# Reshaping a nanobody against a STAS/SEC14 domain protein

An aspartate flanked by phenylalanine and isoleucine puts a negative charge amid the oily side chains of one target helix. The target is a bacterial STAS/SEC14 domain-containing protein, and the binder is a nanobody.

Target sequence: MPITSHIDKAKDLTIFKVTGVLSFDIALPVVKAFYDGDPTMHVLWDLTDTTDVQFTSEEVLSIVRFKPRYEGKRDLGKTAFVAQKDVLFGLSRMFEIQSGIEEAPYPIMVFRSLYEAHQWLDES

Starting nanobody: QVQLVESGGGLVQPGGSLRLSCAASGFTGRIVVMGWYRQAPGKQRELVARFSSRGNTYYADSVKGRFTISGDNAKNTVYLQMNSLKPEDTAVYYCNAFELEGGPNPGFDEYWGQGTQVTVSS

The two are predicted to dock like this:
């Protein structure tokens, strides 16, 4: 699977690890299954082995409009992305489109190391 | 209404082959992902193979090298070529699809077929 998941129940955290290209067709089934189930408070997208992030504006908008169905499931939950420098452009474009429509219901941050991301996710 | 119609199931001997097909109709948007799941009696439904409009494919480890997923020109029909079939491949095979609706209010939906029985037995 190009996306694998691991749940750290002690931290109420789901970790999605992506290898290769992260795109809508790969992410959509995973994101829908996560929210349709019993989602954790926190999410970490480990993109350290990701080579590129490819979403169209239409694809990002469809995800943004999907998120209101889950209000209350992750209140105050954090979403962290850990990515290498060469992936940051795709992430910046994705967040630019999202912020142009509506604010995310929970904090989203990008890090260059797993350690820093975990430190942030552990903050109260 | 979006409909997914599976065909190509049946009874086959171990080592045999079958080709499943799934045709999507009635959608107003674009099918972005199609795939095959299977469910044996008393088991949970499991992903077998997935095909996307961008050309990405995935196979469960249990079927790698034996099964091949492919799509047609419009990416609205997906095929599963099943070779070297084993008794443990016996299951109901379900087609699955994700539709992306465009326009000013984009969204997505997931659809399932009714299933087609595959039985591998002497």
């Amino acid at each position: 699977m190009p996306i694998t998941s691991h749940i750290d129940k002690a931290k109420d955290l789901t970790i999605f690890k992506v290898t290769g290209v992260l795109s809508f067709d790969i992410a959509l089934p995973v994101v829908k299954a996560f929210y349709d189930g019993d989602p954790t408070m926190h999410v970490l997208w480990d993109l350290t082995d990701t080579t590129d992030v490819q979403f169209t504006s239409e694809e990002v908008l469809s995800i943004v409009r999907f998120k209101p169905r889950y209000e209350g499931k992750r209140d105050l939950g954090k979403t962290a992305f850990v990515a290498q420098k060469d992936v940051l452009f795709g992430l910046s474009r994705m967040f630019e489109i999202q912020s142009g429509i509506e604010e995310a219901p929970y904090p989203i941050m990008v890090f260059r190391s797993l350690y820093e991301a975990h430190q942030w996710l552990d903050e109260s | 209404q979006v409909q997914l119609v599976e065909s190509g199931g049946g009874l086959v001997q171990p080592g045999g082959s079958l080709r499943l097909s799934c045709a999507a109709s009635g959608f107003t948007g674009r099918i972005v992902v199609m795939g095959w799941y299977r469910q044996a009696p008393g088991k949970q439904r499991e992903l077998v193979a997935r095909f996307s409009s961008r050309g990405n494919t995935y196979y469960a480890d249990s079927v790698k090298g034996r099964f091949t997923i492919s799509g047609d020109n419009a990416k609205n029909t997906v095929y599963l070529q099943m070779n070297s079939l084993k008794p443990e491949d016996t299951a109901v095979y379900y087609c699955n699809a994700f539709e992306l609706e465009g326009g000013p209010n984009p969204g997505f939906d997931e659809y399932w077929g009714q299933g087609t029985q595959v039985t591998v037995s002497s």

All structures and outcomes here are computed, not measured. Each round substitutes residues in the incumbent, the best nanobody so far. Numbering is sequential along each chain.

## Round 1: R54S

Q: In CDR2, R54 touches target D25, hydrogen-bonds to the backbone of target Q54 and salt-bridges to target E59. What does R54S do?

A: Predicted affinity falls, and no reliable pose emerges. Serine probably lacks the reach and charge to engage these acids.

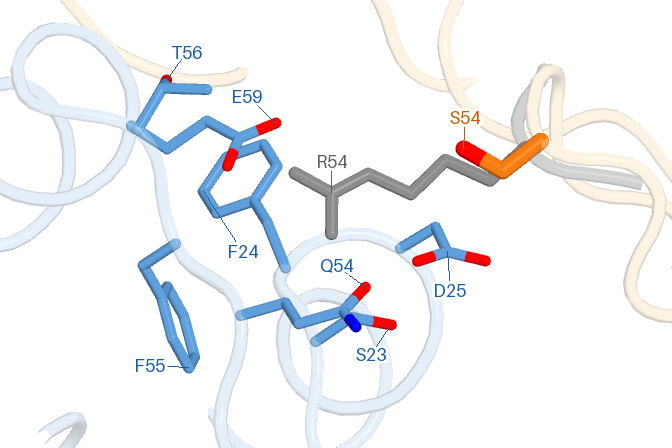
R54S overlaid on the incumbent's pose, with the old side chain gray, the new one orange and target residues, including D25, Q54 and E59, blue. Only one of the repeated predictions is pictured each time, with dashes for its possible hydrogen bonds; some don't hold up in repeat predictions, and the text doesn't count them.

## Round 2: V32I/R54S

Q: V32 in CDR1 rests against target F24. What if it grows while R54 shrinks, in V32I/R54S?

A: The predicted loss is large, and the binder's placement is uncertain. Since R54S alone costs less, isoleucine may add crowding near target F24.

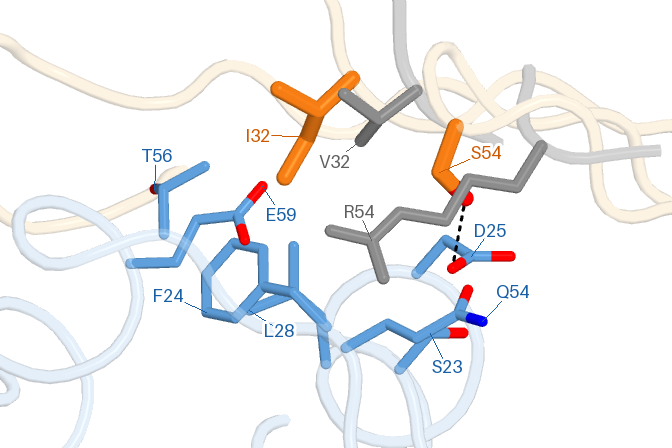
V32I/R54S near target F24, D25 and E59.

## Round 3: G102E

Q: G102 in CDR3 only grazes target E58. How does G102E fare?

A: It outperforms in silico and becomes the incumbent. E102 lies against target E58, a like-charge pairing that hardly explains the gain. Shifts elsewhere may help: binder V32 replaces V33 against target D25, and R54 gains a hydrogen bond to target Q54.

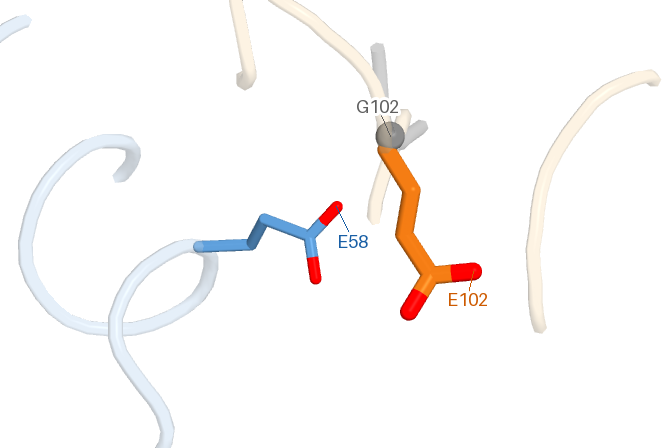
G102E beside target E58.

## Round 4: R30W

Q: R30 in CDR1 forms a salt bridge with target E59. What follows from R30W?

A: Predicted affinity falls sharply, leaving no dependable pose. A bulky, neutral ring cannot replace the charge pair, which likely matters here.

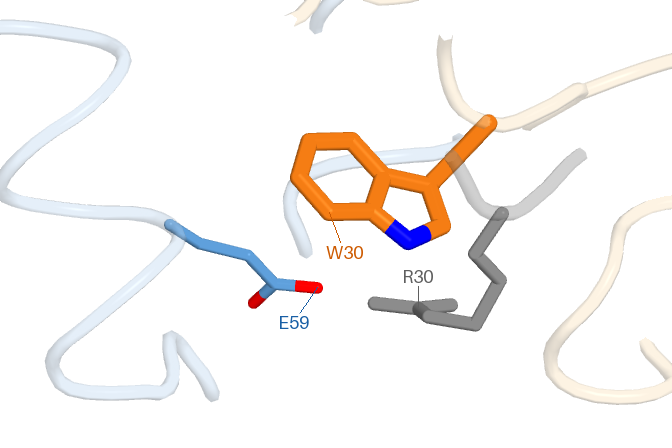
R30W beside target E59.

## Round 5: R54N

Q: Binder R54 now touches target S23, salt-bridges to target D25 and hydrogen-bonds to target Q54. How does R54N compare?

A: It is expected to be a much weaker binder, and its pose is unresolved. Like serine, asparagine is short and neutral, suggesting that polarity alone is insufficient.

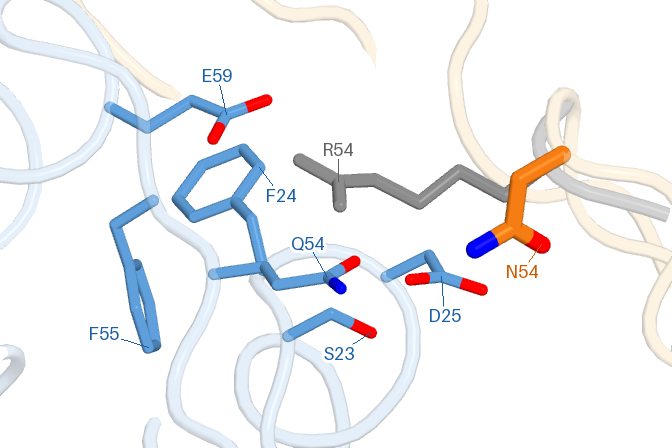
R54N overlaid on the incumbent's pose, near target S23, D25 and Q54.

## Round 6: Y58E

Q: Y58 in CDR2 leans on target M1. What does Y58E change?

A: It brings a predicted gain and is kept. Binder E58 touches target M1 and P2, while binder V33 returns to target D25. The acid may suit the target's positively charged amino terminus, though no salt bridge appears.

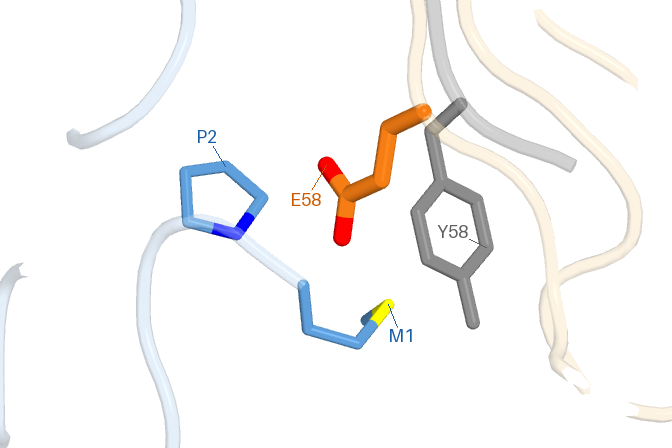
Y58E near target M1 and P2.

## Round 7: V33N/R50G

Q: V33 in CDR1 contacts target D25, and R50 in CDR2 contacts target P29. What happens with V33N/R50G?

A: The pair underperforms badly in silico and cannot be placed reliably. Lost packing against the helix is plausible, but neither substitution can be blamed individually.

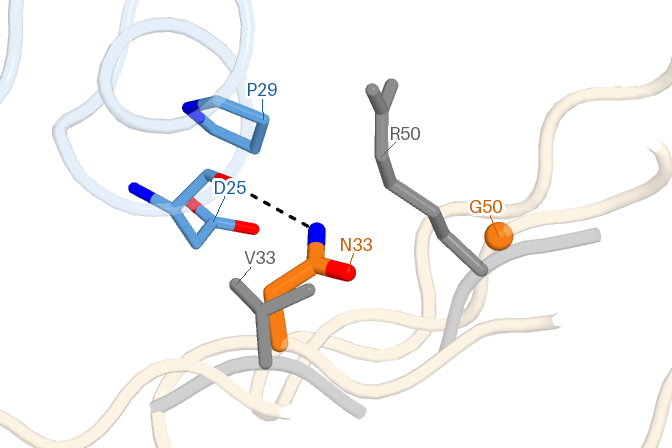
V33N/R50G near target D25 and P29.

## Round 8: F108I

Q: F108 in CDR3 sits among target L28, K32, S62 and F66. How does the branched side chain of F108I do?

A: The result is a predicted loss. I108 adds target F24 and a backbone hydrogen bond to target R69, but leaves target K32. A flat ring may fill this space better.

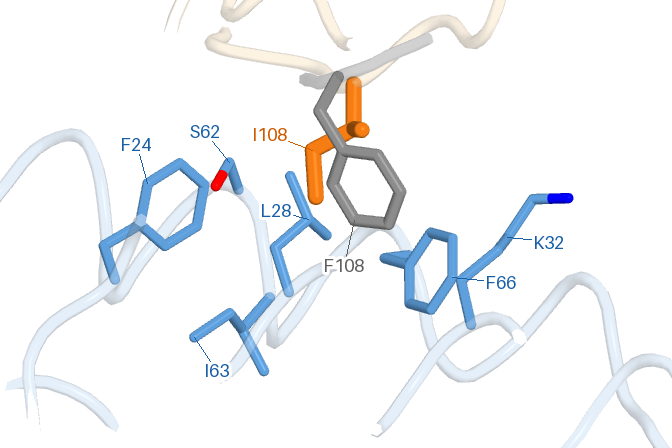
F108I among target F24, L28, S62 and F66.

## Round 9: F108W

Q: What about F108W, which puts a larger ring among those same neighbors?

A: It is predicted to diminish binding. W108 keeps phenylalanine's partners and adds target R69, while the backbone of binder P106 hydrogen-bonds to target R65. These contacts do not explain the loss, though the ring may be too bulky.

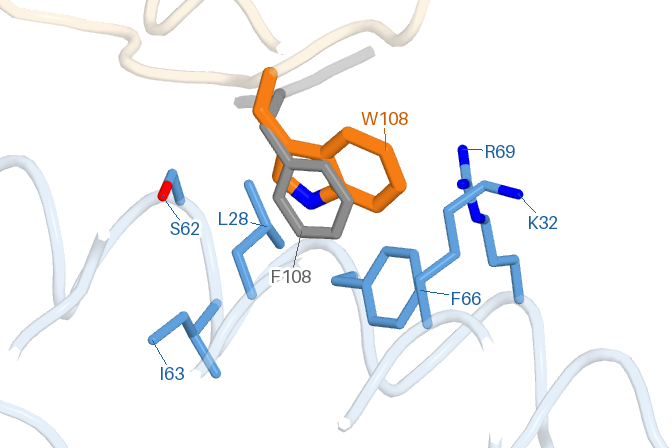
F108W among target L28, K32, F66 and R69.

## Round 10: E110P

Q: E110 in CDR3 salt-bridges to target K32 but lies near the like-charged target D36. What is the net effect of E110P?

A: Predicted affinity falls steeply, with no trustworthy pose. Proline removes the charge and restricts the backbone, and either could be responsible.

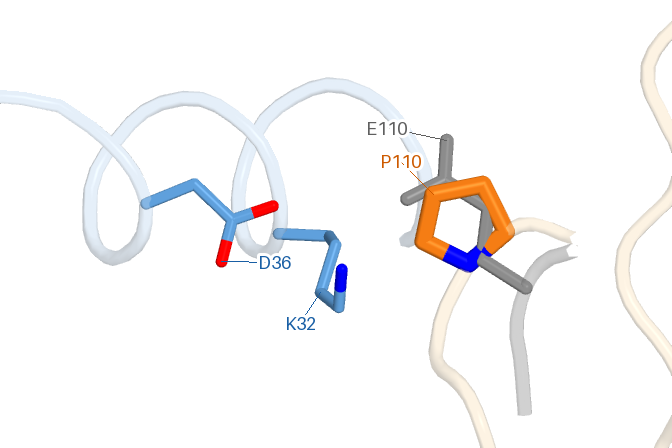
E110P overlaid on the incumbent's pose, near target K32 and D36.

## Round 11: P106N/D109Y

Q: In CDR3, P106 rests on target E58 and L61, while D109 skims target R69. How does P106N/D109Y perform?

A: It underperforms in silico. N106 hydrogen-bonds with target E58, S62 and R65, and Y109 remains peripheral. The new bonds may not repay the loss of proline's rigidity, although the substitutions' effects cannot be separated.

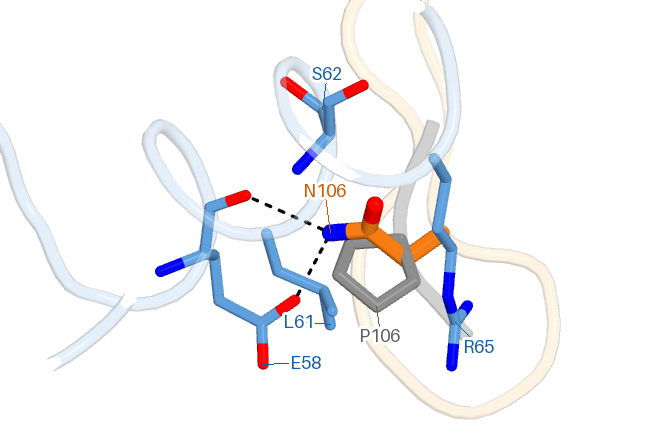
P106N near target E58, L61, S62 and R65.

## Round 12: N105M/G107E

Q: Also in CDR3, N105 hydrogen-bonds to target R65, and G107 brushes target S62. What comes of N105M/G107E?

A: Predicted affinity rises, and both substitutions join the incumbent. M105 lies against target R65 and hydrogen-bonds to it through the backbone, while E107 adds packing and a salt bridge to it. Surrounding this arginine probably helps, though the credit belongs to the pair. Nearby, binder F108 trades target K32 for I63.

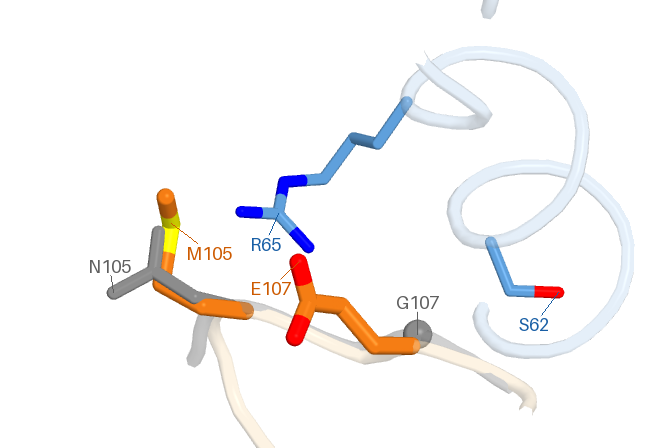
N105M/G107E near target S62 and R65.

## Round 13: P106Q

Q: Binder P106 now touches target E58, L61 and S62, with a backbone hydrogen bond to target R65. What does P106Q do?

A: It brings a large predicted loss. Q106 keeps the packing but loses that bond, and binder G103 loses its backbone bond to target E58. Proline likely holds the loop in shape for its neighbors.

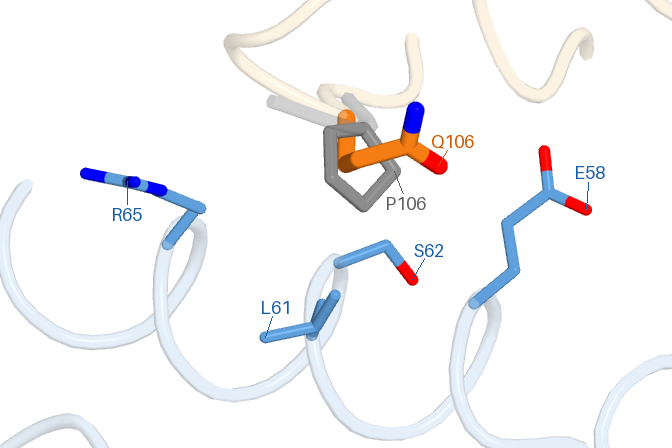
P106Q near target E58, L61, S62 and R65.

## Round 14: F98A

Q: F98 in CDR3 covers target L28, P29 and K32. How does F98A compare?

A: It is expected to be a far weaker binder, with no convincing pose. Alanine's methyl group presumably leaves a gap over this helix.

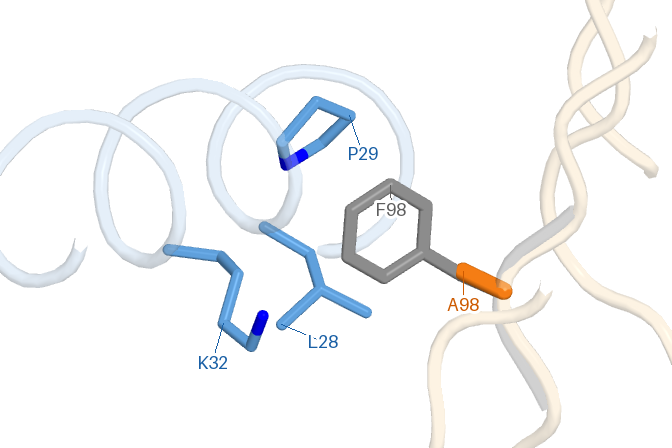
F98A near target L28, P29 and K32.

## Round 15: R50F/F98Y

Q: Binder R50 and F98 both touch target P29. What happens with R50F/F98Y?

A: Predicted affinity falls markedly. F50 touches target I26 and P29, and Y98 keeps its predecessor's partners, but binder L100 leaves target F24. The lost charge, the added hydroxyl or the repacking could each contribute.

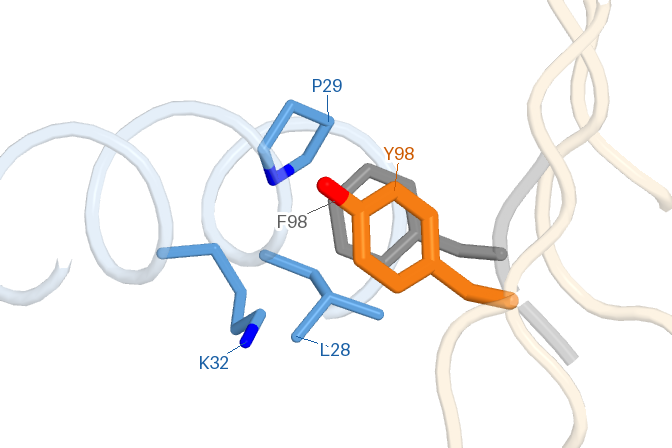
F98Y near target L28, P29 and K32.

## Round 16: F108L

Q: Binder F108 now nestles among target L28, S62, I63 and F66. How does F108L fare?

A: It underperforms heavily in silico. L108 gains target F24 and a backbone hydrogen bond to target R69, but gives up target S62 and I63. Together with the isoleucine and tryptophan results, this suggests that shape matters beyond hydrophobicity.

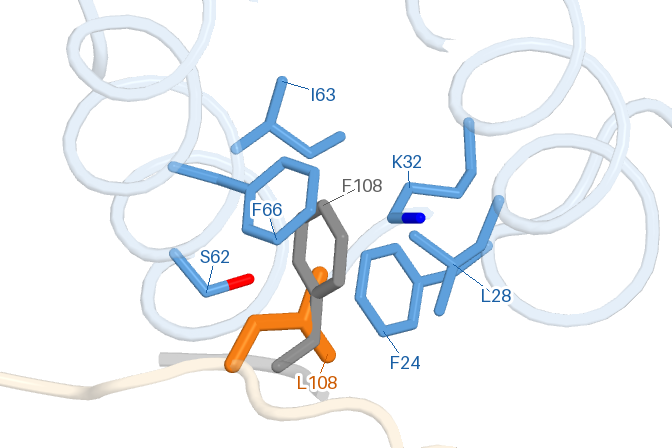
F108L among target F24, L28, S62, I63 and F66.

## Round 17: E102Y

Q: Binder E102 still sits near the like-charged target E58. What does the neutral ring of E102Y bring?

A: It is predicted to diminish binding greatly. Y102 scarcely reaches target E58, and binder G103 loses its backbone hydrogen bond to that residue. Glutamate may support a loop conformation that glycine and tyrosine do not.

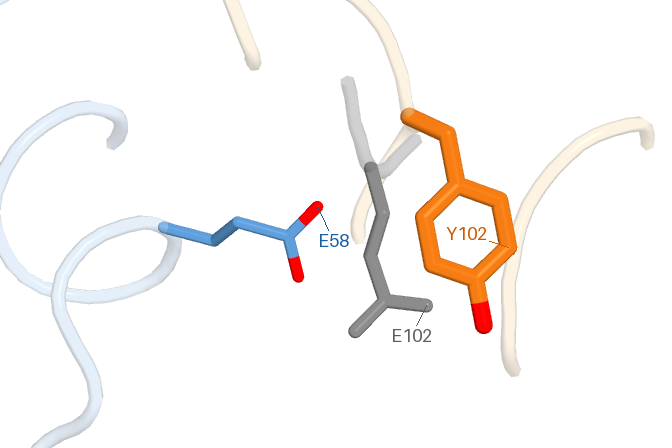
E102Y beside target E58.

## What this target wants

The best design carries Y58E/G102E/N105M/G107E and is expected to be a much stronger binder than the starting nanobody.

Final nanobody: QVQLVESGGGLVQPGGSLRLSCAASGFTGRIVVMGWYRQAPGKQRELVARFSSRGNTEYADSVKGRFTISGDNAKNTVYLQMNSLKPEDTAVYYCNAFELEEGPMPEFDEYWGQGTQVTVSS

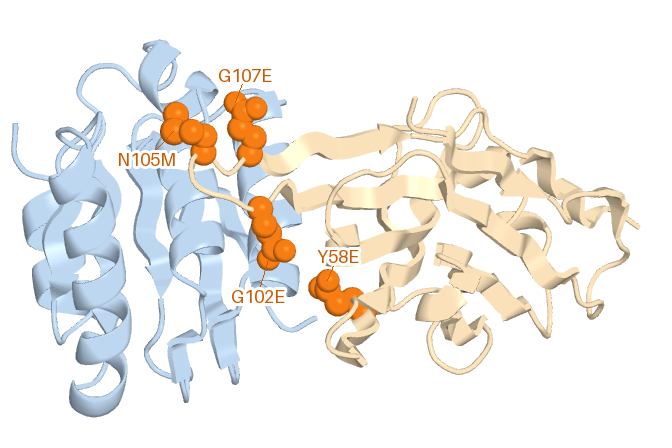
The final complex, with the target pale blue, the binder pale orange and the substituted side chains as orange spheres.

The predictions favor arginines at binder positions 30 and 54 facing target E59, with binder S52 and N56 hydrogen-bonding to target D25. They favor phenylalanines at 98 and 108 over the patch around target L28, and glutamate at 110 opposite target K32.

Around target R65, the preferred binder combination is methionine at 105, proline at 106 and glutamate at 107. Glutamates at binder positions 58 and 102 are also favored, for less certain reasons.

The predictions argue against neutralizing those arginines, resizing the phenylalanines, replacing the proline or introducing one at 110. Extra contacts or the removal of an apparent charge clash need not bring a predicted gain.